Scientist: A lysine on the target sits between glutamates from the antibody's heavy and light chains. The target is a putative Entamoeba 60S ribosomal protein L30: MSSTKQAKKTQEGVNSKLALVTKSGKYVLGTKATLKTIRDGKSKLVIISSNCPPLERAKIEYYAVLAKVQVVHYAGSNVDLGTACGRYFAVSVLSIIDGGDSDILKASE

The starting Fv, numbered sequentially along each chain, is: VH: EVQLQQSGAELVRAGSSVKMSCKASGYIFIFYAINWVKQRPGQGLEWIGYIYAGNGETKYNEKFKGKTTLTVDKSSSTAYMQLRSLTSEDSAVYFCARSPFSDIFGFLEYWGQGTTLTVSS VL: DIQMTQTTSSLSASLGDRVTISCRASQDISKKLNWYQQKPDGTVKLLIYYTDHLESGVPSRFSGSGSGTDYSLTISNLEQEDIATYFCQQGGYYPLTFGGGTKLEIK

Predicted structure:
């Protein structure tokens, strides 16, 4: 109960920041596009939904962590993540190239 | 610049409890795990466990389960470790260290300066 | 638990030397082997992760190699600042475990 409320509150903060990325930043959706951004050195943050298929999640984590790309394990489903990106389809994985006006990439102070 | 600033040295009596802190700065706290590592004088390093700052998920080395409690305060970007029922075996330097939260890799990227704990009888 | 063994606990070398520190795991760790430096003042930093990936800001005279159960850290052109204790650590299985350390001294 307590950890579920904490996860929901954290997800809501991430959702508002992500919405701003979709308006003013650069990003890609899906496993293949995400891997390309990691390979090309363009990825600043990777977000993985809670229900991302295990083999896809392992593949993304492997390449992202080795390249020192930040990875966020989103508490919501791929439907929730898709909605946060303003899409009508599920998104299991996405990569942020440029946060734009969003502070999603801003370090805690 | 990523920094982990740990609380100061502690001198405590056996049987009591202590809570030490690890203040993070220079990165997004909720994206990473904070690990805790014990080092006794002249001895190696022992991994105690981690806490993922994003959702509070913990994993403990079974050796320290029951001895330790790991918590975070997201608003202050601070991780805490509580040690209970202290004995002389608990006298050590305790480090916090940041890691990615990953099922695949466990490397400890940035380390705090350590907190020295001395347990007196 | 996976035991990590550094058979050499202490090592003396001269400035400019090449030294190699060995580390052995009790089972295959699939190259998930990391190296740390602890300076005499007690500060610890990551040198190498995943066997041979050099951490940012670490001098290129540090390198790592190995596979399976056998791993090594090599320091070429030894410098005074390299006086430290070096620990290996496997990051593939919980609990994370460390070698006993190799203390490096300059003659």
């Amino acid at each position: 109960m307590s950890s579920t409320k904490q996860a929901k509150k954290t997800q809501e903060g991430v959702n508002s920041k992500l919405a701003l990325v979709t308006k003013s930043g650069k990003y890609v959706l899906g496993t293949k596009a995400t891997l390309k951004t990691i390979r090309d050195g363009k990825s600043k943050l990777v977000i993985i939904s809670s229900n991302c298929p295990p083999l896809e999640r392992a593949k993304i984590e492997y390449y992202a962590v080795l390249a020192k790309v930040q990875v966020v394990h989103y508490a919501g489903s791929n439907v929730d993540l898709g909605t946060a990106c303003g899409r009508y389809f599920a998104v299991s994985v996405l990569s942020i190239i440029d946060g734009g006006d969003s502070d999603i990439l801003k370090a805690s102070e | 610049e990523v920094q982990l600033q740990q609380s100061g040295a502690e001198l405590v009596r056996a049987g009591s409890s202590v809570k030490m802190s690890c203040k993070a700065s220079g990165y997004i706290f909720i994206f990473y795990a904070i690990n805790w590592v014990k080092q006794r004088p002249g001895q190696g390093l022992e991994w105690i466990g981690y806490i993922y700052a994003g959702n509070g998920e913990t994993k403990y080395n079974e050796k320290f389960k029951g001895k330790t409690t790991l918590t975070v305060d997201k608003s202050s970007s601070t991780a805490y470790m509580q040690l209970r029922s202290l004995t002389s075996e608990d006298s050590a330097v305790y480090f916090c260290a940041r890691s990615p939260f990953s099922d695949i890799f466990g490397f400890l990227e940035y380390w705090g300066q350590g907190t020295t704990l001395t347990v007196s009888s | 638990d996976i035991q990590m063994t550094q058979t050499t606990s202490s090592l003396s070398a001269s400035l400019g030397d090449r030294v190699t520190i060995s580390c052995r795991a009790s089972q295959d760790i699939s190259k998930k082997l990391n190296w740390y430096q602890q300076k005499p003042d007690g500060t610890v930093k990551l040198l190498i992760y995943y066997t041979d990936h050099l951490e940012s800001g670490v001098p290129s005279r540090f390198s790592g190699s190995g596979s399976g159960t056998d791993y090594s850290l090599t320091i070429s052109n030894l410098e005074q600042e390299d006086i430290a204790t070096y620990f290996c650590q496997q990051g593939g299985y919980y609990p994370l475990t460390f070698g006993g350390g190799t203390k490096l001294e300059i003659k």

What holds them together?

Colleague: Every structure and binding effect here is a computed prediction, not a measurement. I call antibody residues heavy or light; the rest are the target's. That lysine, Lys68, forms salt bridges with heavy Glu109 and light Glu55. CDR-H3 and light-chain tyrosines cover the neighbouring helix, while CDR-H1 meets Leu45, Val72 and the C-terminal tail.

Scientist: Would I regret ordering heavy Tyr32→Phe + heavy Pro100→Ile + heavy Phe101→Lys + heavy Glu109→Asp?

Colleague: Probably; predicted binding gets much worse. Heavy Phe32 still grazes Gln70, and heavy Asp109 keeps the Lys68 bridge. Heavy position 100 shifts from Val65 to Lys68, while heavy Lys101 loses the packing and backbone hydrogen bond with His73. Heavy Asp103 also loses its bridge to Arg57, suggesting an unsettled CDR-H3.

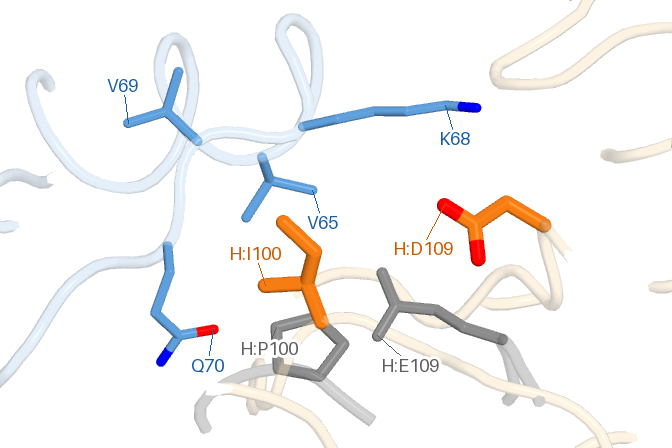
Heavy Pro100→Ile + heavy Glu109→Asp near Val65 and Lys68, with old side chains gray, new ones orange and target residues blue. Dashes in these pictures mark polar contacts in a single prediction; only those that persist from model to model count as bonds in the text.

Scientist: Is binding diminished with heavy Pro100→Ile + heavy Asp103→Glu?

Colleague: Yes, greatly, in the prediction. No reliable pose emerges. Heavy Pro100 rests on Val65, and heavy Asp103 pairs with Arg57 near the like-charged Glu61. A longer acid might fit poorly there, but the changes can't be separated.

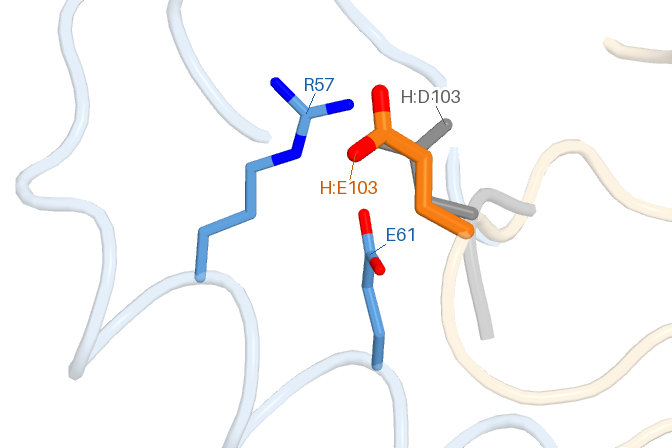
Heavy Asp103→Glu beside Arg57 and Glu61.

Scientist: What is the expected outcome of heavy Phe31→Trp + light His53→Leu?

Colleague: Probably much weaker binding. Heavy Trp31 covers Leu45, Gln70 and Val72 as phenylalanine does, and light Leu53 firms up a glancing contact with Leu66. Yet hydrogen bonds to Thr10 and His73 and the Arg57 bridge disappear, which the local packing doesn't explain.

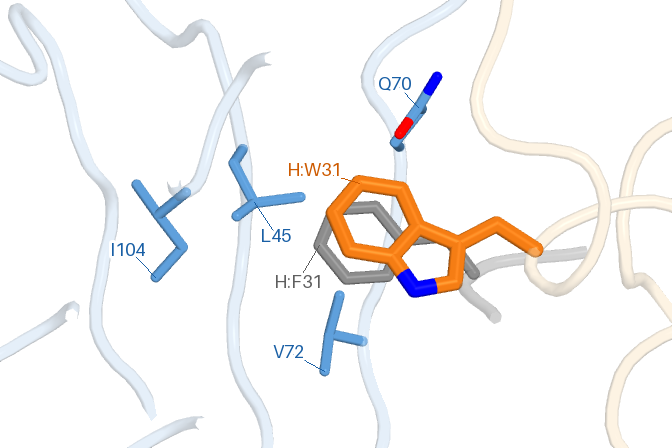
Heavy Phe31→Trp among Leu45, Gln70, Val72 and Ile104.

Scientist: Is heavy Phe31→Leu + light Tyr50→Leu likely to harm binding?

Colleague: Yes, likely very harmful. The complex can't be placed with confidence. Leucine offers less surface to Leu45 and Val72, and cannot reproduce light Tyr50's hydrogen bond to Tyr62. Either loss could matter.

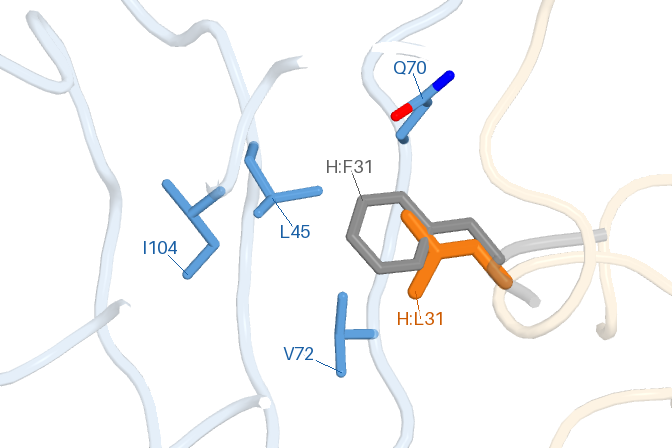
Heavy Phe31→Leu facing Leu45, Gln70 and Val72.

Scientist: We're deciding what to keep. Should heavy Phe31→Leu + heavy Gly54→Arg + heavy Phe101→Arg + light Glu55→Asp bind worse than the running best?

Colleague: Yes, it is predicted to be far worse, with no dependable pose. Aromatic rings leave the Leu45 patch and His73, the acid reaching Lys68 shortens, and arginine replaces the glycine near Thr10. Added positive charge may suit this basic target poorly.

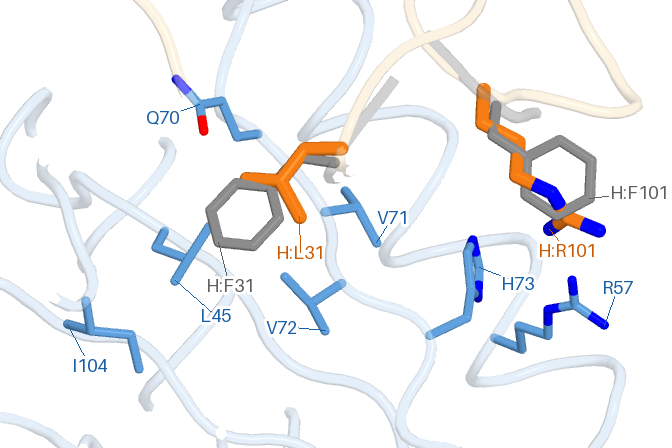
Heavy Phe31→Leu + heavy Phe101→Arg around Leu45, Val72 and His73.

Scientist: Is heavy Ile28→Ser + heavy Gly54→Leu an order I'd regret?

Colleague: No, predicted binding improves, making this the running best. In CDR-H1, heavy position 28 trades packing along Leu105 to Ala107 for a hydrogen bond to Lys106's backbone. Heavy Gly26 and heavy Tyr27 gain backbone bonds to Ser108, so a small polar residue may let the tail settle closer. In CDR-H2, heavy Leu54 packs against Thr10, which glycine only brushes. Either change could be responsible.

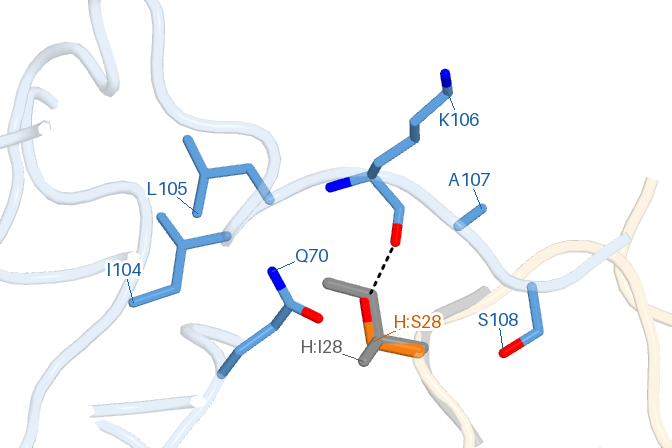
Heavy Ile28→Ser alongside Ile104 through Ser108.

Scientist: Does heavy Ala33→Tyr + heavy Phe101→Met diminish binding?

Colleague: Yes, modelled binding drops sharply. Heavy Met101 keeps the backbone bond to His73 and spreads across Val71 to His73. Heavy Tyr33 just reaches His73, where alanine has no steady contact. These contacts don't account for the drop.

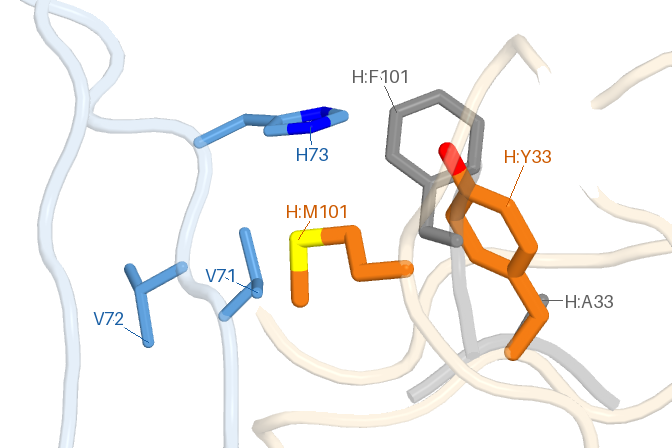
Heavy Ala33→Tyr + heavy Phe101→Met by Val71, Val72 and His73.

Scientist: What should I expect from heavy Tyr27→Ser + heavy Asp103→Ala?

Colleague: Probably greatly diminished binding. Alanine gives up the Arg57 bridge. Heavy Ser27 loses the Ser108 bonds, and its neighbours release the tail and Leu45, although heavy Tyr32 gains a bond to Gln70. The lost bonds at heavy position 27 use its backbone, so its side chain may support the loop's shape.

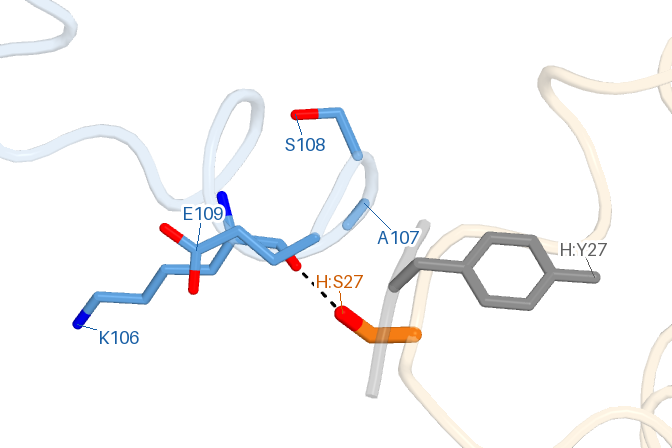
Heavy Tyr27→Ser next to Ala107 and Ser108.

Scientist: Would heavy Ser28→Asn + light Tyr49→Asn be harmful?

Colleague: Yes, the predicted harm is large. Heavy Asn28 bonds to Ile104's backbone instead of Lys106's. In the framework, light Tyr49 lies over Leu66 and Lys68 and bonds to Leu66's backbone; asparagine hardly reaches them. Heavy Phe107 also leaves Lys68, and light Tyr50 loses its Tyr62 bond, so the ring may organize that corner.

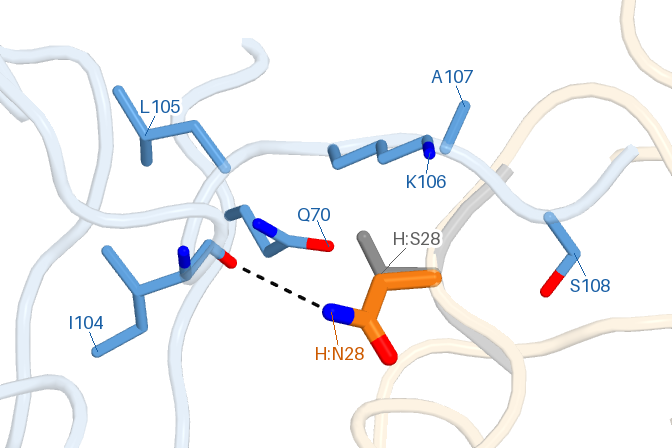
Heavy Ser28→Asn near Ile104 and Lys106.

Scientist: Should heavy Leu54→Asn + heavy Asp103→Ser + heavy Glu109→Met + light Tyr50→Trp bind worse than the running best?

Colleague: Yes, far worse by prediction, and its placement is uncertain. The changes remove acids facing Arg57 and Lys68, the leucine against Thr10 and the hydroxyl beside Tyr62. Lost charge pairing is one plausible cause.

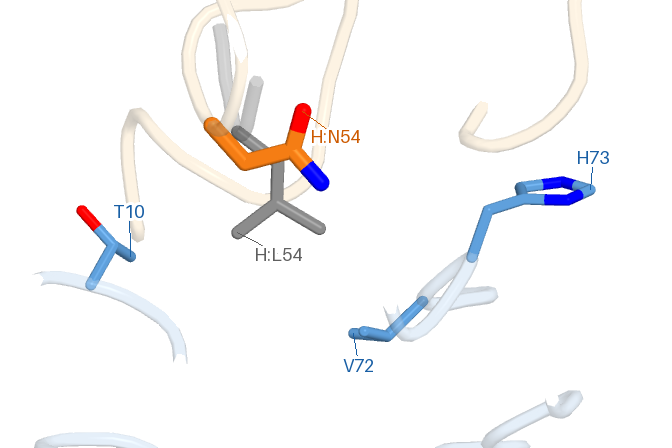
Heavy Leu54→Asn near Thr10, with the variant laid onto the earlier design's pose.

Scientist: Would I be sorry to order heavy Ile30→Glu + heavy Phe31→Trp + heavy Pro100→Ile + heavy Phe101→Met?

Colleague: No, computed binding improves, and all these changes carry forward. Heavy Glu30 replaces faint contact with Thr10 and Val14 with a salt bridge to Lys17. Heavy Trp31 keeps Leu45 and Val72, adds Val14 and Ile104, and hydrogen-bonds to Ile104's backbone, which phenylalanine's ring cannot do. Heavy Ile100 moves from Val65 to Lys68 and Gln70, and heavy Met101's backbone bonds to Gln70 instead of His73. Apart from the glutamate, each appears in an earlier losing variant, so context seems to matter.

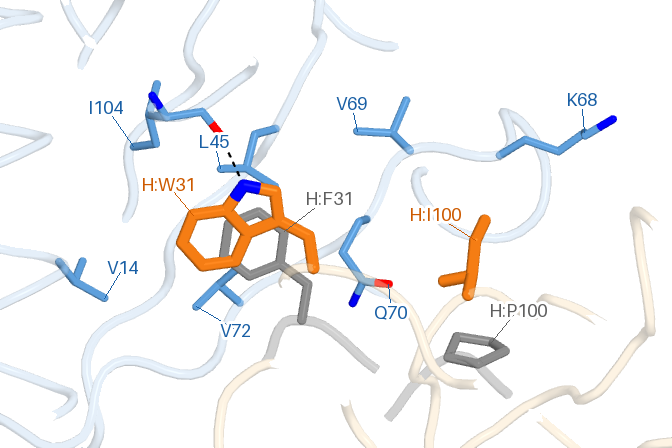
Heavy Phe31→Trp + heavy Pro100→Ile with Val14, Leu45, Lys68, Gln70 and Ile104.

Scientist: Is binding diminished in the heavy Ala33→Tyr + heavy Ser102→Thr variant?

Colleague: No, it is predicted to be enhanced, so this becomes the running best. Heavy Thr102 packs against Glu61, whereas serine skims Val65. Heavy Asp103 regains Arg57, and heavy Trp31 takes over the Gln70 bond from heavy Met101. Threonine's branching may steady CDR-H3. Heavy Tyr33 only grazes Gln70, but could act indirectly.

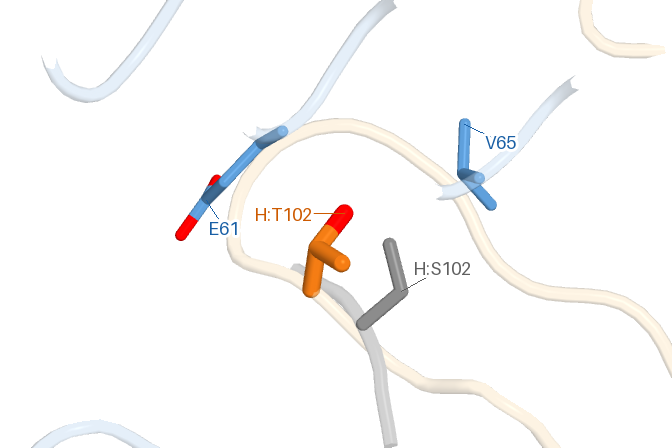
Heavy Ser102→Thr beside Glu61 and Val65.

Scientist: What outcome is expected for heavy Tyr27→Arg + heavy Tyr52→Met + heavy Leu54→Met + heavy Phe107→Leu?

Colleague: Probably much poorer binding. No trustworthy pose is found. Rings vanish beside Ser108, near Val72, and over Val65 and Lys68, while a more flexible residue faces Thr10. Lost rigidity and packing could both contribute.

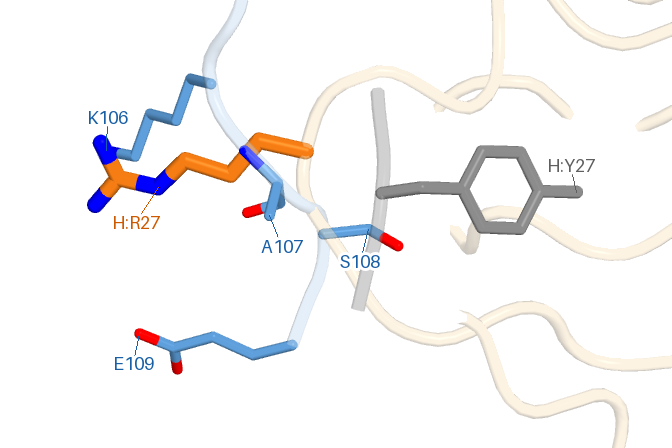
Heavy Tyr27→Arg near Ser108, with the variant laid onto the earlier design's pose.

Scientist: Is heavy Tyr27→Ile + heavy Phe105→Ala likely to hurt?

Colleague: Yes, predicted binding is worse, though not drastically. Heavy Ile27 retains the backbone bonds to Ser108, while neighbouring tail contacts rearrange and heavy Ser28 loses Ile104 and Leu105. Heavy Ala105 scarcely reaches Val65, which phenylalanine covers, so lost hydrophobic contact may contribute.

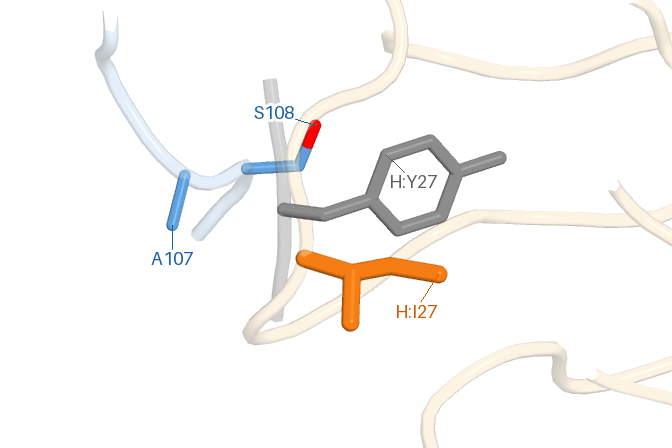
Heavy Tyr27→Ile against Ala107 and Ser108.

Scientist: Should heavy Trp31→Met + light Tyr49→Met bind worse than the running best?

Colleague: Yes, far worse in the prediction, without a credible pose. Methionine lacks both the broad rings and the side-chain donors that bond to the backbones of Ile104 and Leu66, so both sites probably suffer.

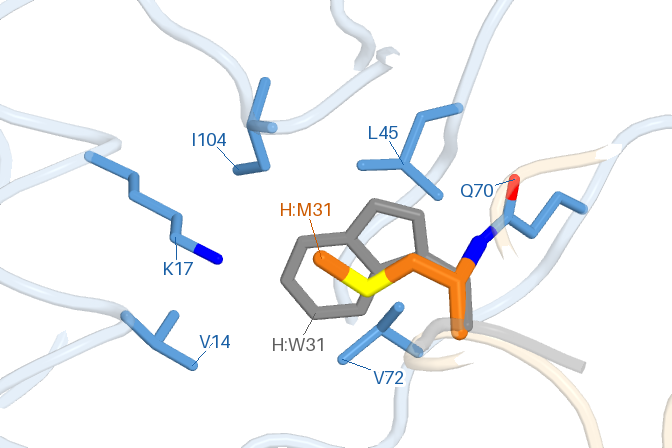
Heavy Trp31→Met among Val14, Leu45, Val72 and Ile104.

Scientist: Which design is best overall?

Colleague: The one from the step adding heavy Ala33→Tyr + heavy Ser102→Thr. It also carries heavy Ser28, Glu30, Trp31, Leu54, Ile100 and Met101, with the light chain unchanged. It is predicted to bind far better than the start, through a confidently modelled interface: VH: EVQLQQSGAELVRAGSSVKMSCKASGYSFEWYYINWVKQRPGQGLEWIGYIYALNGETKYNEKFKGKTTLTVDKSSSTAYMQLRSLTSEDSAVYFCARSIMTDIFGFLEYWGQGTTLTVSS VL: DIQMTQTTSSLSASLGDRVTISCRASQDISKKLNWYQQKPDGTVKLLIYYTDHLESGVPSRFSGSGSGTDYSLTISNLEQEDIATYFCQQGGYYPLTFGGGTKLEIK

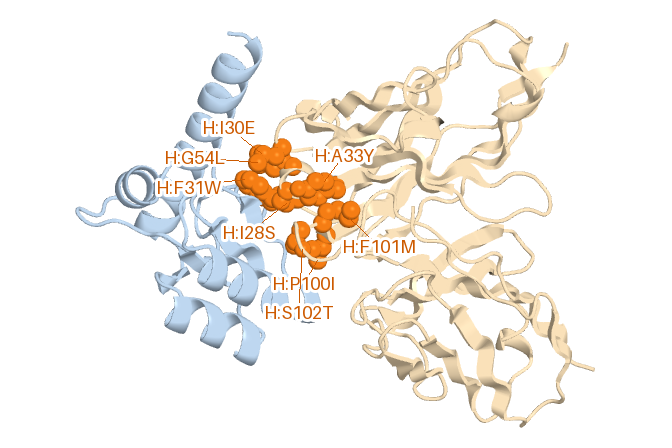
The whole final complex, with the target pale blue, the binder pale orange and side chains that differ from the start as orange spheres.

Scientist: So what does this target want?

Colleague: The predictions favor a large aromatic at heavy position 31 against Val14, Leu45, Val72 and Ile104, and a small hydrogen-bonding residue at heavy 28, with the nearby backbone pairing with Ser108. They favor acids facing basic residues: heavy Glu30 for Lys17, heavy Asp103 for Arg57, and heavy Glu109 and light Glu55 for Lys68. The surface from Tyr62 to Lys68 suits rings at heavy 105 and 107 and light 49 and 50. Heavy Leu54, Ile100 and Thr102 add packing around these anchors.

They disfavor shrinking those rings, neutralizing those acids, replacing heavy Tyr27 or putting positive charge at heavy 101. Every step combines changes, however, so each preference is an inference, and a residue that loses in one setting can succeed in another.